The target is 5-formyltetrahydrofolate cyclo-ligase, from Bacillota.

Target sequence: MDKSLFRKETLARRKEIYSADTDAKIIDLFLNSDLYKKADWIMAYVSFGTEINTHDFIKKALADGKHIVVPICNIADHTITLSELINFPGDLEEGHYGILEVRKECLRIVDPKQLDLVMVPGCAFSPSGHRMGFGGGYYDRFLETISDDCVTVALVREDFIFDEIPMEEHDKSVQFMVTEKCLSGCPIQQEA

Starting binder, a minibinder of 81 residues: NFITPEDFYFMTDDQVFQVADIVVDMTLDVLKSKGLENTELSSKVKEELEKLRDKVYGTDDLEEAAKNIQELEKILEKAKQ

Modelled complex:
């Protein structure tokens, strides 16, 4: 399957069927889960456009006393640096096209081993938790650096779980997926 | 006022794709606002936009994606005159 075509069609369909009500159901299910309640240090992405909206989640998690950590991707070496977000949106500023960026003076580096839970972004997932995202391996390499006790969770709309997705053999699956219908555990990854 | 490589540090891969779409849509909107929507020039611009957008969607390299988005921005600026 052509990766470029699949990605373009997926994002186009997502734009057509976007629903704030669906996103709210996904977030509410996660907020009510034992995974969220047990986690102290949570890595989250700051959503944009038609991504599942994480802004209200971030506000609620900070109000609950959670430590929220956001990723910063180094384009030159394909690594992820983690920065603790204390004031939302005050620690962020708008960059080009409305993309939120961590303010330079608010950079607070966090060791990946500190994380209890990682929210893994992606535009499409398989039923086994493999994601189709930007295939440069940023998240896959990053996931090698977290604690064995850290859980990985994907937020995904039910319509974007596909039996077949373009992926690499070394791509890591997430342990849990949360859709608007339920939170479910994924099968243990079968690696070569 | 072009996007820089450092702006991509904060993007999910999903957001990189969305930015490419935004720049394409902005360029097409500029051409429409100038009454050029149904011209041979607009057809050539649309073809070039799609080629660059395909490169963004088809790469696994964030640096390559950034370069192709910058090329999209150059076309947008040319359309504005």
């Amino acid at each position: 399957m052509d990766k470029s075509l699949f990605r373009k069609e997926t994002l186009a369909r997502r734009k057509e069927i976007y629903s704030a009500d669906t996103d709210a159901k996904i977030i509410d299910l996660f907020l009510n889960s034992d995974l969220y309640k047990k986690a102290d240090w949570i890595m989250a992405y700051v959503s944009f456009g038609t991504e599942i909206n994480t802004h209200d989640f971030i506000k609620k998690a900070l109000a609950d006393g959670k430590h929220i950590v956001v990723p910063i991707c180094n384009i030159a070496d394909h690594t992820i640096t983690l920065s603790e977000l204390i004031n939302f949106p005050g620690d962020l500023e708008e960059g080009h096209y409305g993309i939120l960026e961590v303010r330079k003076e608010c950079l607070r580096i966090v060791d990946p081993k500190q994380l209890d839970l990682v929210m893994v972004p992606g535009c499409a997932f398989s039923p086994s938790g493999h994601r189709m995202g930007f295939g440069g391996g940023y998240y896959d390499r990053f996931l090698e650096t977290i604690s064995d006790d850290c859980v990985t969770v994907a937020l995904v709309r039910e319509d974007f779980i596909f039996d077949e997705i373009p992926m690499e053999e070394h791509d890591k699956s997430v342990q849990f997926m949360v859709t608007e219908k339920c939170l479910s555990g994924c099968p243990i990854q079968q690696e070569a | 006022n072009f996007i820089t490589p450092e702006d991509f540090y904060f993007m999910t891969d999903d957001q990189v794709f969305q930015v490419a779409d935004i720049v394409v849509d902005m360029t097409l909107d500029v051409l429409k606002s100038k009454g050029l929507e149904n011209t041979e020039l607009s057809s050539k611009v649309k073809e070039e936009l799609e080629k660059l957008r395909d490169k963004v969607y088809g790469t696994d390299d964030l640096e390559e994606a950034a370069k192709n988005i910058q090329e999209l921005e150059k076309i947008l600026e040319k359309a504005k005159q």

Everything you will hear about structure and binding was computed: a prediction model produced the poses and judged the interfaces, and nothing was measured in the laboratory.

In trial 1, the substitutions were asparagine in place of Asp54 and phenylalanine in place of Leu62. Computed against the working design, the pair was predicted flat for binding, so the start was kept. Asp54, on the binder's third helix, had formed a salt bridge with the target's Lys8. Asn54 gave up the charge but kept a hydrogen bond to Lys8, and its backbone gained one to Ser4. Phe62, on the fourth helix, covered the same Ile75, Phe134 and Tyr138 as the leucine had. The new hydrogen bond may have made up for the lost charge.

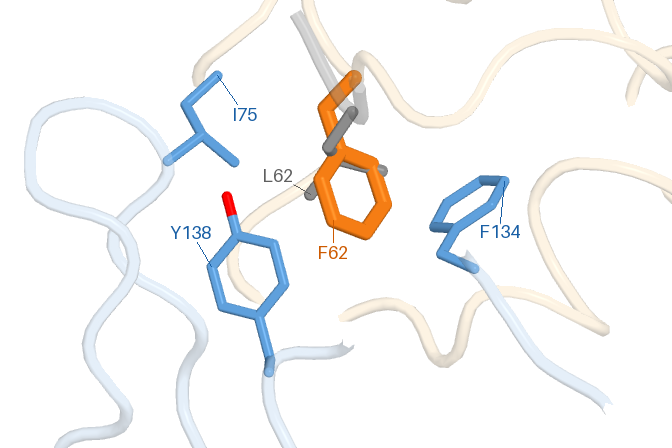
Phenylalanine in place of Leu62, in orange over the old gray side chain, with the target's Ile75, Phe134 and Tyr138 in blue. Only one of the repeated predictions is pictured each time, with dashes for its possible hydrogen bonds; the text counts only contacts that most of the models share.

Trial 2 brought in threonine in place of Phe2 and tryptophan in place of Glu63. Introduced into this binder, the two were a neutral change for predicted binding, and neither was carried forward. Residue 2 sits in the leading loop and met the target through its backbone, which hydrogen-bonded to His96 with either side chain. Residue 63, on helix 4, lay against the target's Ile75 both before and after. The tryptophan was far larger and uncharged, yet it reached no further target residue, which probably explains why so little changed.

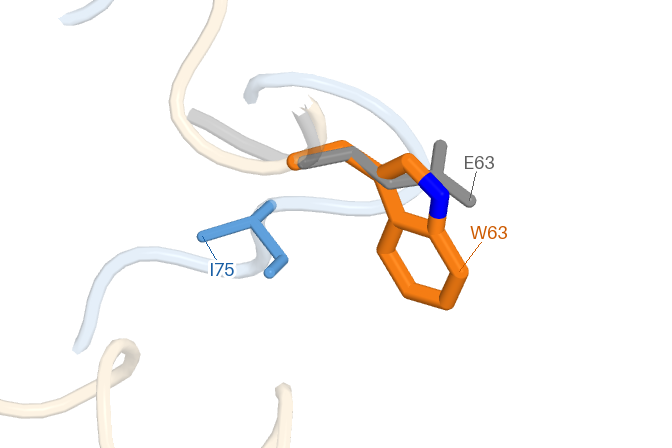
Tryptophan in place of Glu63, beside the target's Ile75.

Trial 3 combined serine in place of Asn1 with tryptophan in place of Phe17. Once both were introduced, the predicted interaction between this binder and the target strengthened plainly, and the pair became part of the working design. Ser1 kept the backbone hydrogen bond to His96 that Asn1 had made. On helix 2, Trp17 rested on the target's Arg7, Leu11 and Phe134, just as Phe17 had. A larger aromatic surface over the same neighbors could account for the gain, though the two substitutions were never separated.

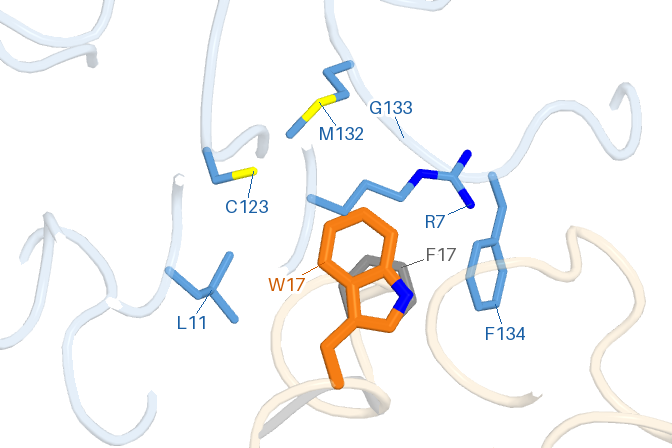
Tryptophan in place of Phe17, with the target's Arg7, Leu11, Cys123, Met132, Gly133 and Phe134.

From that new working design, trial 4 took leucine in place of Phe10 and methionine in place of Leu62. Computed against the working design, this was predicted flat for binding and was not kept. Phe10, on helix 1, had covered Ile72, Glu101 and Val102 of the target; the smaller Leu10 no longer reached Val102. Met62 held all three of leucine's contacts, with Ile75, Phe134 and Tyr138. The shorter reach at position 10 was apparently affordable, since both replacements remained hydrophobic.

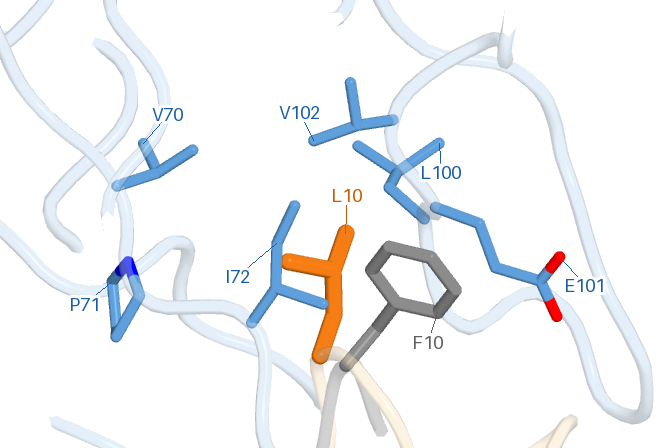
Leucine in place of Phe10, with the target's Val70, Pro71, Ile72, Leu100, Glu101 and Val102.

Trial 5 changed two neighbors at the end of helix 3: threonine in place of Gly58 and tyrosine in place of Thr59. Introduced into this binder, they were a severe setback for predicted binding, and the working design stood. Thr59 had offered a backbone hydrogen bond to the target's Arg7. Tyr59 lost it and lay instead against Phe134, Gly137 and Tyr138. Nearby, the binder's Tyr57 also lost its contact with Arg7. Two bulkier side chains in a tight turn probably disturbed this corner, but the trial cannot say which did more harm.

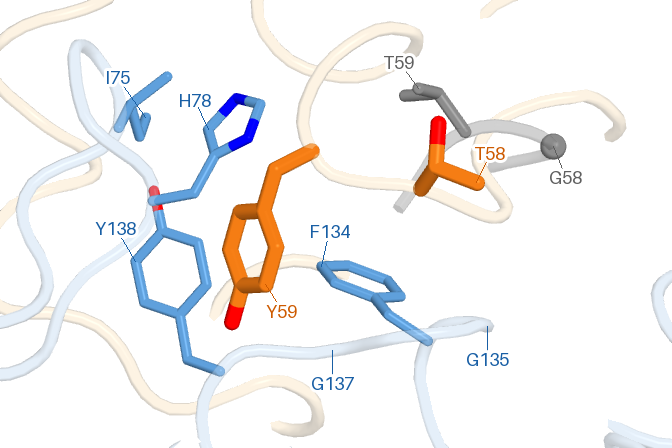
Threonine in place of Gly58 and tyrosine in place of Thr59, with the old binder laid onto the new pose and the target's Ile75, His78, Phe134, Gly135, Gly137 and Tyr138.

In trial 6, tryptophan stood in place of Asp14 and phenylalanine in place of Gln15, both on helix 2. Once they were introduced, the predicted interaction between this binder and the target weakened greatly, and both were dropped. Asp14 had paired with the target's Arg14 in a salt bridge. Trp14 turned to Arg7, Thr10, Leu11 and Cys123 and hydrogen-bonded to the backbone of Met132. Phe15 kept Phe48 and Ile99 but lost the glutamine's hydrogen bonds to Glu51 and to the backbone of Val46. Exchanging two polar side chains for bulky aromatic ones seems a poor bargain here, with the blame unassigned.

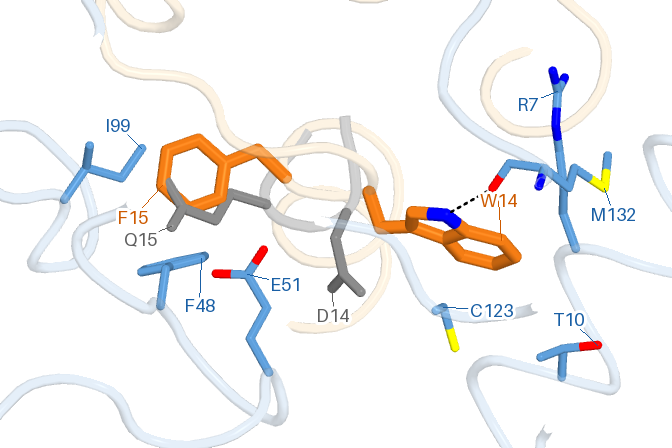
Tryptophan in place of Asp14 and phenylalanine in place of Gln15, with the target's Arg7, Thr10, Phe48, Glu51, Ile99, Cys123 and Met132.

Trial 7 returned to the same position, with glutamate in place of Gln15 and phenylalanine in place of Leu62. Computed against the working design, the result was predicted flat for binding, and nothing was carried over. Glu15 still lay against Phe48, Glu51 and Ile99, but it lost both of the glutamine's hydrogen bonds and set a negative charge near the target's Glu51. Phe62 kept the leucine's neighbors. Those losses looked costly, and the contacts do not explain why they came free. They do suggest that the missing hydrogen bonds were not the whole story in trial 6.

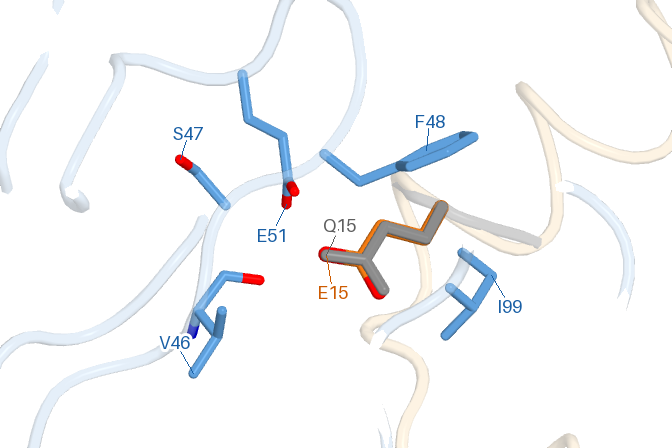
Glutamate in place of Gln15, with the target's Val46, Ser47, Phe48, Glu51 and Ile99.

Trial 8 paired alanine in place of Asp25 with aspartate in place of Glu50. Introduced into this binder, they were a neutral change for predicted binding, and the working design was unchanged. Asp25, on helix 2, had only brushed the target's Lys15, and Glu50, on helix 3, had only brushed Lys8. Neither replacement held a steady contact with the target. With so little there to lose, a level result is unsurprising.

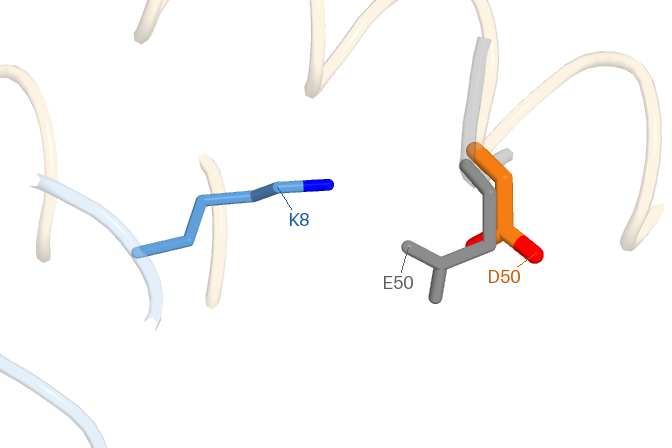
Aspartate in place of Glu50, near the target's Lys8.

Trial 9 put tryptophan in place of Val19 and valine in place of Glu73. Once these were introduced, the predicted interaction between this binder and the target weakened, clearly though not drastically, so neither stayed. Val19, on helix 2, had nestled against Tyr97 and Ile99; Trp19 met His96 and Tyr97 instead. On helix 4, Glu73 had hydrogen-bonded to Tyr97, while Val73 merely grazed it. Ser1 also lost its backbone hydrogen bond to His96. Tryptophan may simply be too large for the valine's place, but the lost hydrogen bond at position 73 could have contributed.

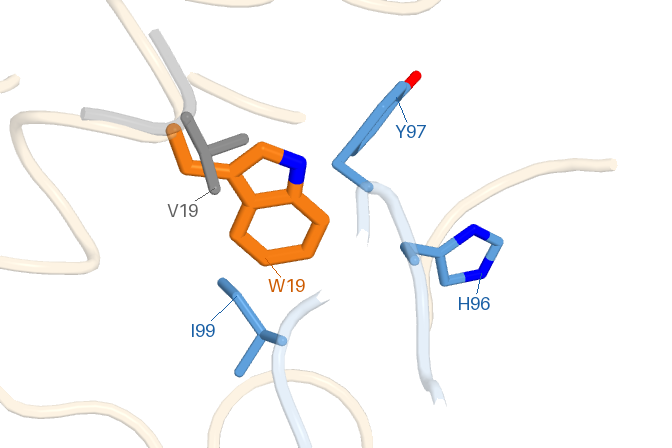
Tryptophan in place of Val19, with the target's His96, Tyr97 and Ile99.

Trial 10 carried phenylalanine in place of Tyr9 and isoleucine in place of Met11. Computed against the working design, the pair was predicted flat for binding and was set aside. Tyr9, on helix 1, had lain over Ile72, Cys73, Asn74 and Ile75, and its backbone was hydrogen-bonded to that of Cys73. Phe9 kept only the backbone link. Ile11 covered Ile99 as the methionine had. The side-chain contacts of Tyr9 therefore seem to have been worth little, at least in this combination.

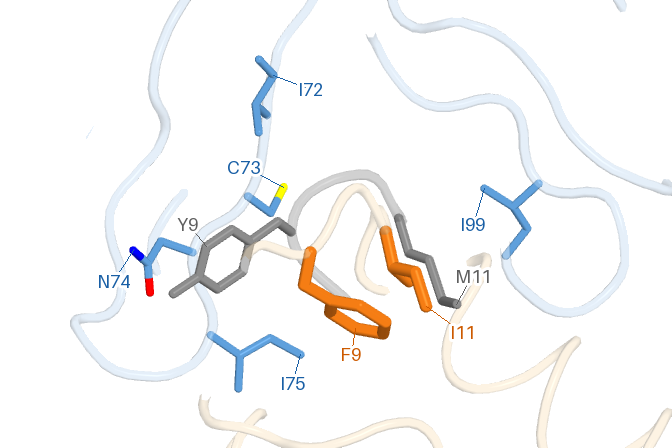
Phenylalanine in place of Tyr9 and isoleucine in place of Met11, with the target's Ile72, Cys73, Asn74, Ile75 and Ile99.

In trial 11, histidine came in place of Gln18 and phenylalanine in place of Leu62. Introduced into this binder, they were a severe setback for predicted binding, and the working design was retained. Gln18, on helix 2, had used its side chain to hydrogen-bond to the backbone of Phe48 and Thr50. His18 still touched Phe48 but made neither bond. Phe62 held Phe134 and Tyr138 and let go of Ile75. Since Phe62 had already come through two level trials, the lost polar contacts at position 18 are the likelier cause, though not a proven one.

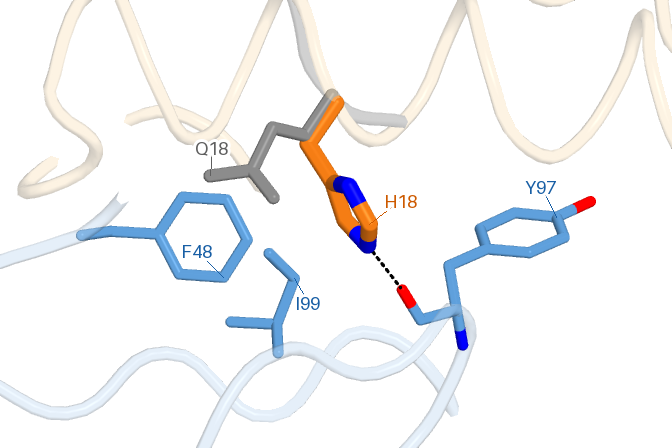
Histidine in place of Gln18, with the old binder laid onto the new pose and the target's Phe48, Tyr97 and Ile99.

Trial 12 tried lysine in place of Ser1 and threonine in place of Leu62. Once they were introduced, the predicted interaction between this binder and the target persisted essentially unaltered, and neither was adopted. Lys1 kept the backbone hydrogen bond to His96. Thr62 stayed against Ile75 and Phe134 and exchanged its packing on Tyr138 for a hydrogen bond to that residue. This polar contact may have offset the smaller hydrophobic surface.

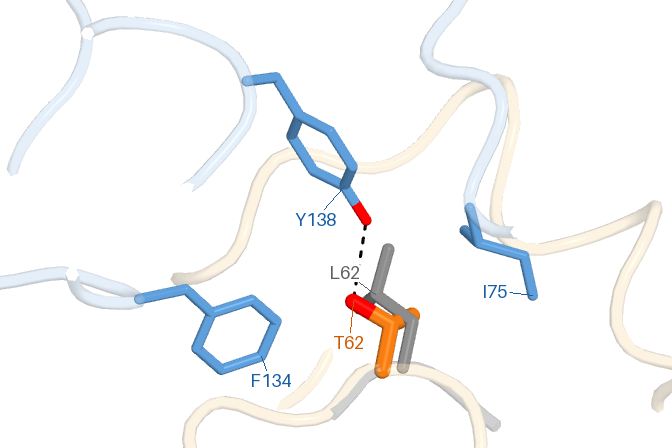
Threonine in place of Leu62, with the target's Ile75, Phe134 and Tyr138.

Trial 13 joined glutamate in place of Tyr9 to valine in place of Glu63. Computed against the working design, the pair was predicted positive for binding, by a plain margin, and both substitutions were carried forward. Glu9 preserved the backbone pairing with Cys73 and still lay against Cys73 and Ile75, but left Ile72 and Asn74. Val63 only skimmed Ile75, where Glu63 had rested on it. On paper the interface had shrunk, so the contacts do not explain the gain, nor which substitution earned it.

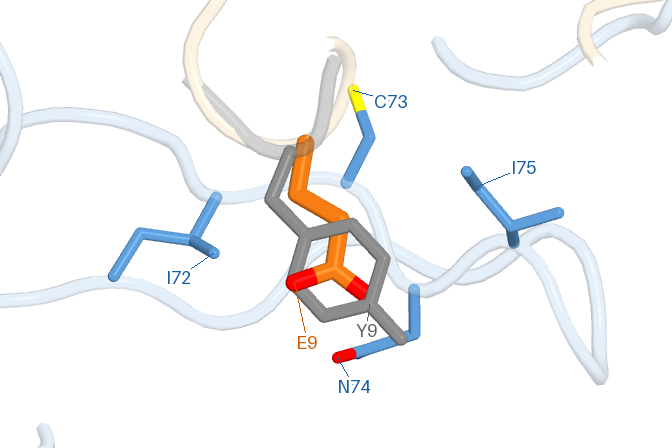
Glutamate in place of Tyr9, with the target's Ile72, Cys73, Asn74 and Ile75.

With those two in place, trial 14 introduced arginine in place of Lys55 and asparagine in place of Asp60. Introduced into this binder, they were a neutral change for predicted binding, and the working design held. Residue 55 had no steady contact with the target either way. Asp60, in the loop after helix 3, had formed salt bridges with Lys3 and Arg7 and a hydrogen bond to the backbone of Gly135, while facing the like charge of Glu168. Asn60 kept a hydrogen bond to Lys3 and its place against Gly135. Relief from that repulsion may have balanced the lost salt bridges.

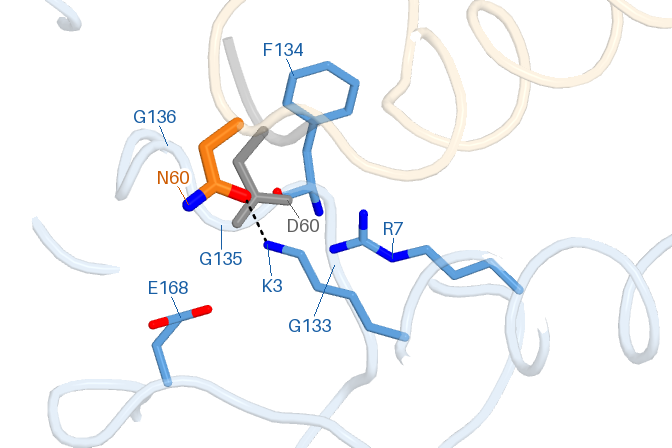
Asparagine in place of Asp60, with the target's Lys3, Arg7, Gly133, Phe134, Gly135, Gly136 and Glu168.

Trial 15 set tryptophan in place of Glu9 and glutamine in place of Tyr57. Once they were introduced, the predicted interaction between this binder and the target weakened greatly, and both were rejected. Trp9 retained the backbone pairing with Cys73 and the contacts with Cys73 and Ile75. Tyr57, on helix 3, had spread over Ser4, Arg7, Lys8 and Leu11; Gln57 kept only its backbone hydrogen bond to Arg7. The loss of that aromatic surface is the likelier reason, although Trp9 cannot be cleared.

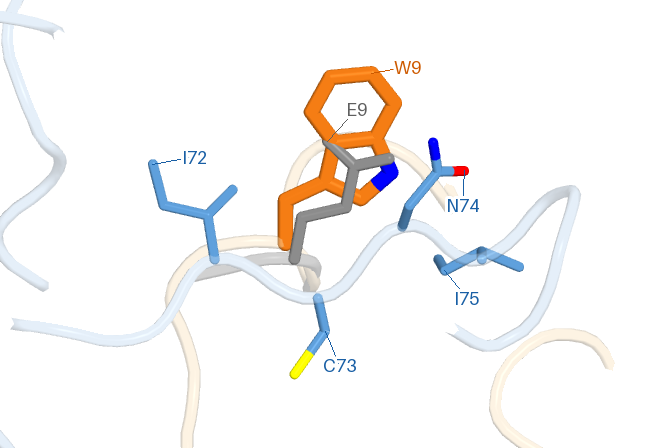
Tryptophan in place of Glu9, with the target's Ile72, Cys73, Asn74 and Ile75.

Trial 16 placed tryptophan in place of Met11 and alanine in place of Gly58. Computed against the working design, this was predicted flat for binding, and the earlier residues remained. Trp11, in the loop between helices 1 and 2, lay on Ile99 like the methionine before it. Ala58 made the same faint contacts with Lys3, Ser4 and Arg7 as the glycine. Alanine is small, which probably let it pass at this turn.

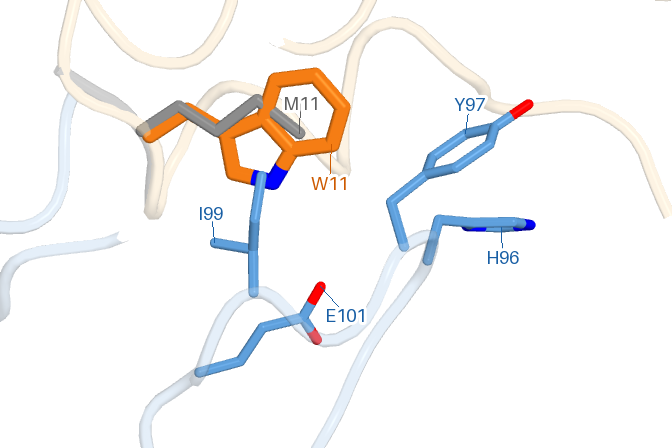
Tryptophan in place of Met11, with the target's His96, Tyr97, Ile99 and Glu101.

Trial 17 took glutamate in place of Asp13 and phenylalanine in place of Leu62. Introduced into this binder, the two were a neutral change for predicted binding, and the working design was left alone. Glu13, on helix 2, repeated everything the aspartate had done: the salt bridge with Arg131, the hydrogen bond to the backbone of Phe134, and the packing on Gly133 and Phe134. Phe62 added Cys73 and Ile75 to Phe134 and Tyr138. Keeping the negative charge at position 13 probably preserved the balance.

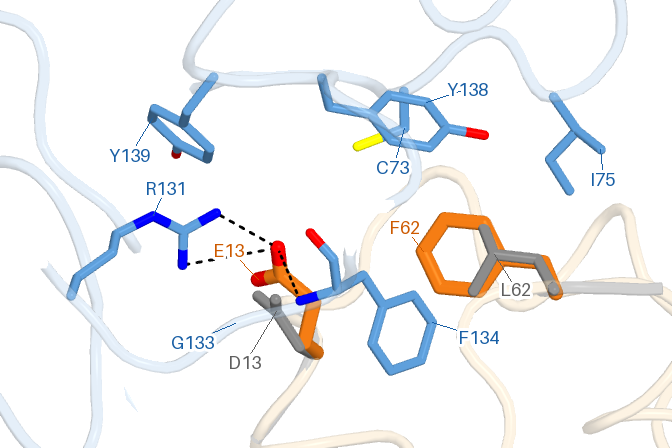
Glutamate in place of Asp13 and phenylalanine in place of Leu62, with the target's Cys73, Ile75, Arg131, Gly133, Phe134, Tyr138 and Tyr139.

That was the last trial. The best design overall was the one from trial 13, with Ser1, Glu9, Trp17 and Val63, and it was predicted to bind better than the start.

Final binder: SFITPEDFEFMTDDQVWQVADIVVDMTLDVLKSKGLENTELSSKVKEELEKLRDKVYGTDDLVEAAKNIQELEKILEKAKQ

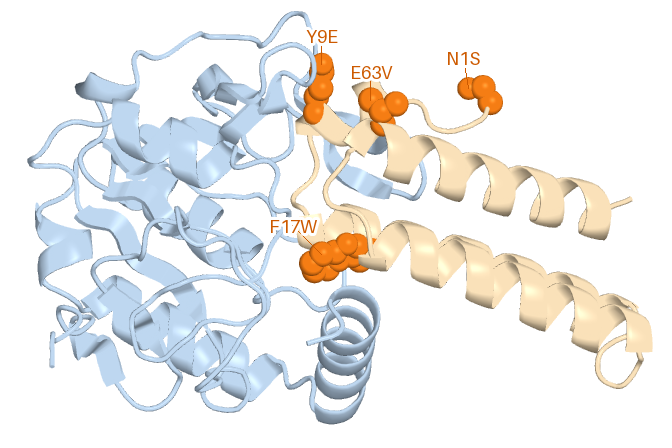
The whole final complex, target in pale blue and binder in pale orange, with the side chains that differ from the start as orange spheres.

So what does this target want from a binder? The predictions favor a large aromatic residue at position 17, over Arg7, Leu11 and Phe134, and they favor keeping Tyr57 over the neighboring Ser4, Arg7, Lys8 and Leu11. They favor glutamine at 18, whose side chain reaches the backbone of Phe48 and Thr50, and a compact hydrophobic residue such as valine at 19. An acid at 13 suits Arg131, and Asp14 is best left facing the target's Arg14. Most of these lessons rest on paired substitutions, so they are leanings rather than rules.

Other places were forgiving. Position 62 accepted leucine, phenylalanine, methionine or threonine, and position 11 needed only something hydrophobic against Ile99. At position 9 the backbone link to Cys73 survived every side chain tried; glutamate belonged to the best pair, for reasons the contacts leave open.

The predictions advise against bulk at 58 and 59, where the chain turns beside Arg7, and against putting large aromatics at 14 and 15 together. They also counsel caution about tryptophan at 19. More contact was not always better: the second gain came as the interface lost some.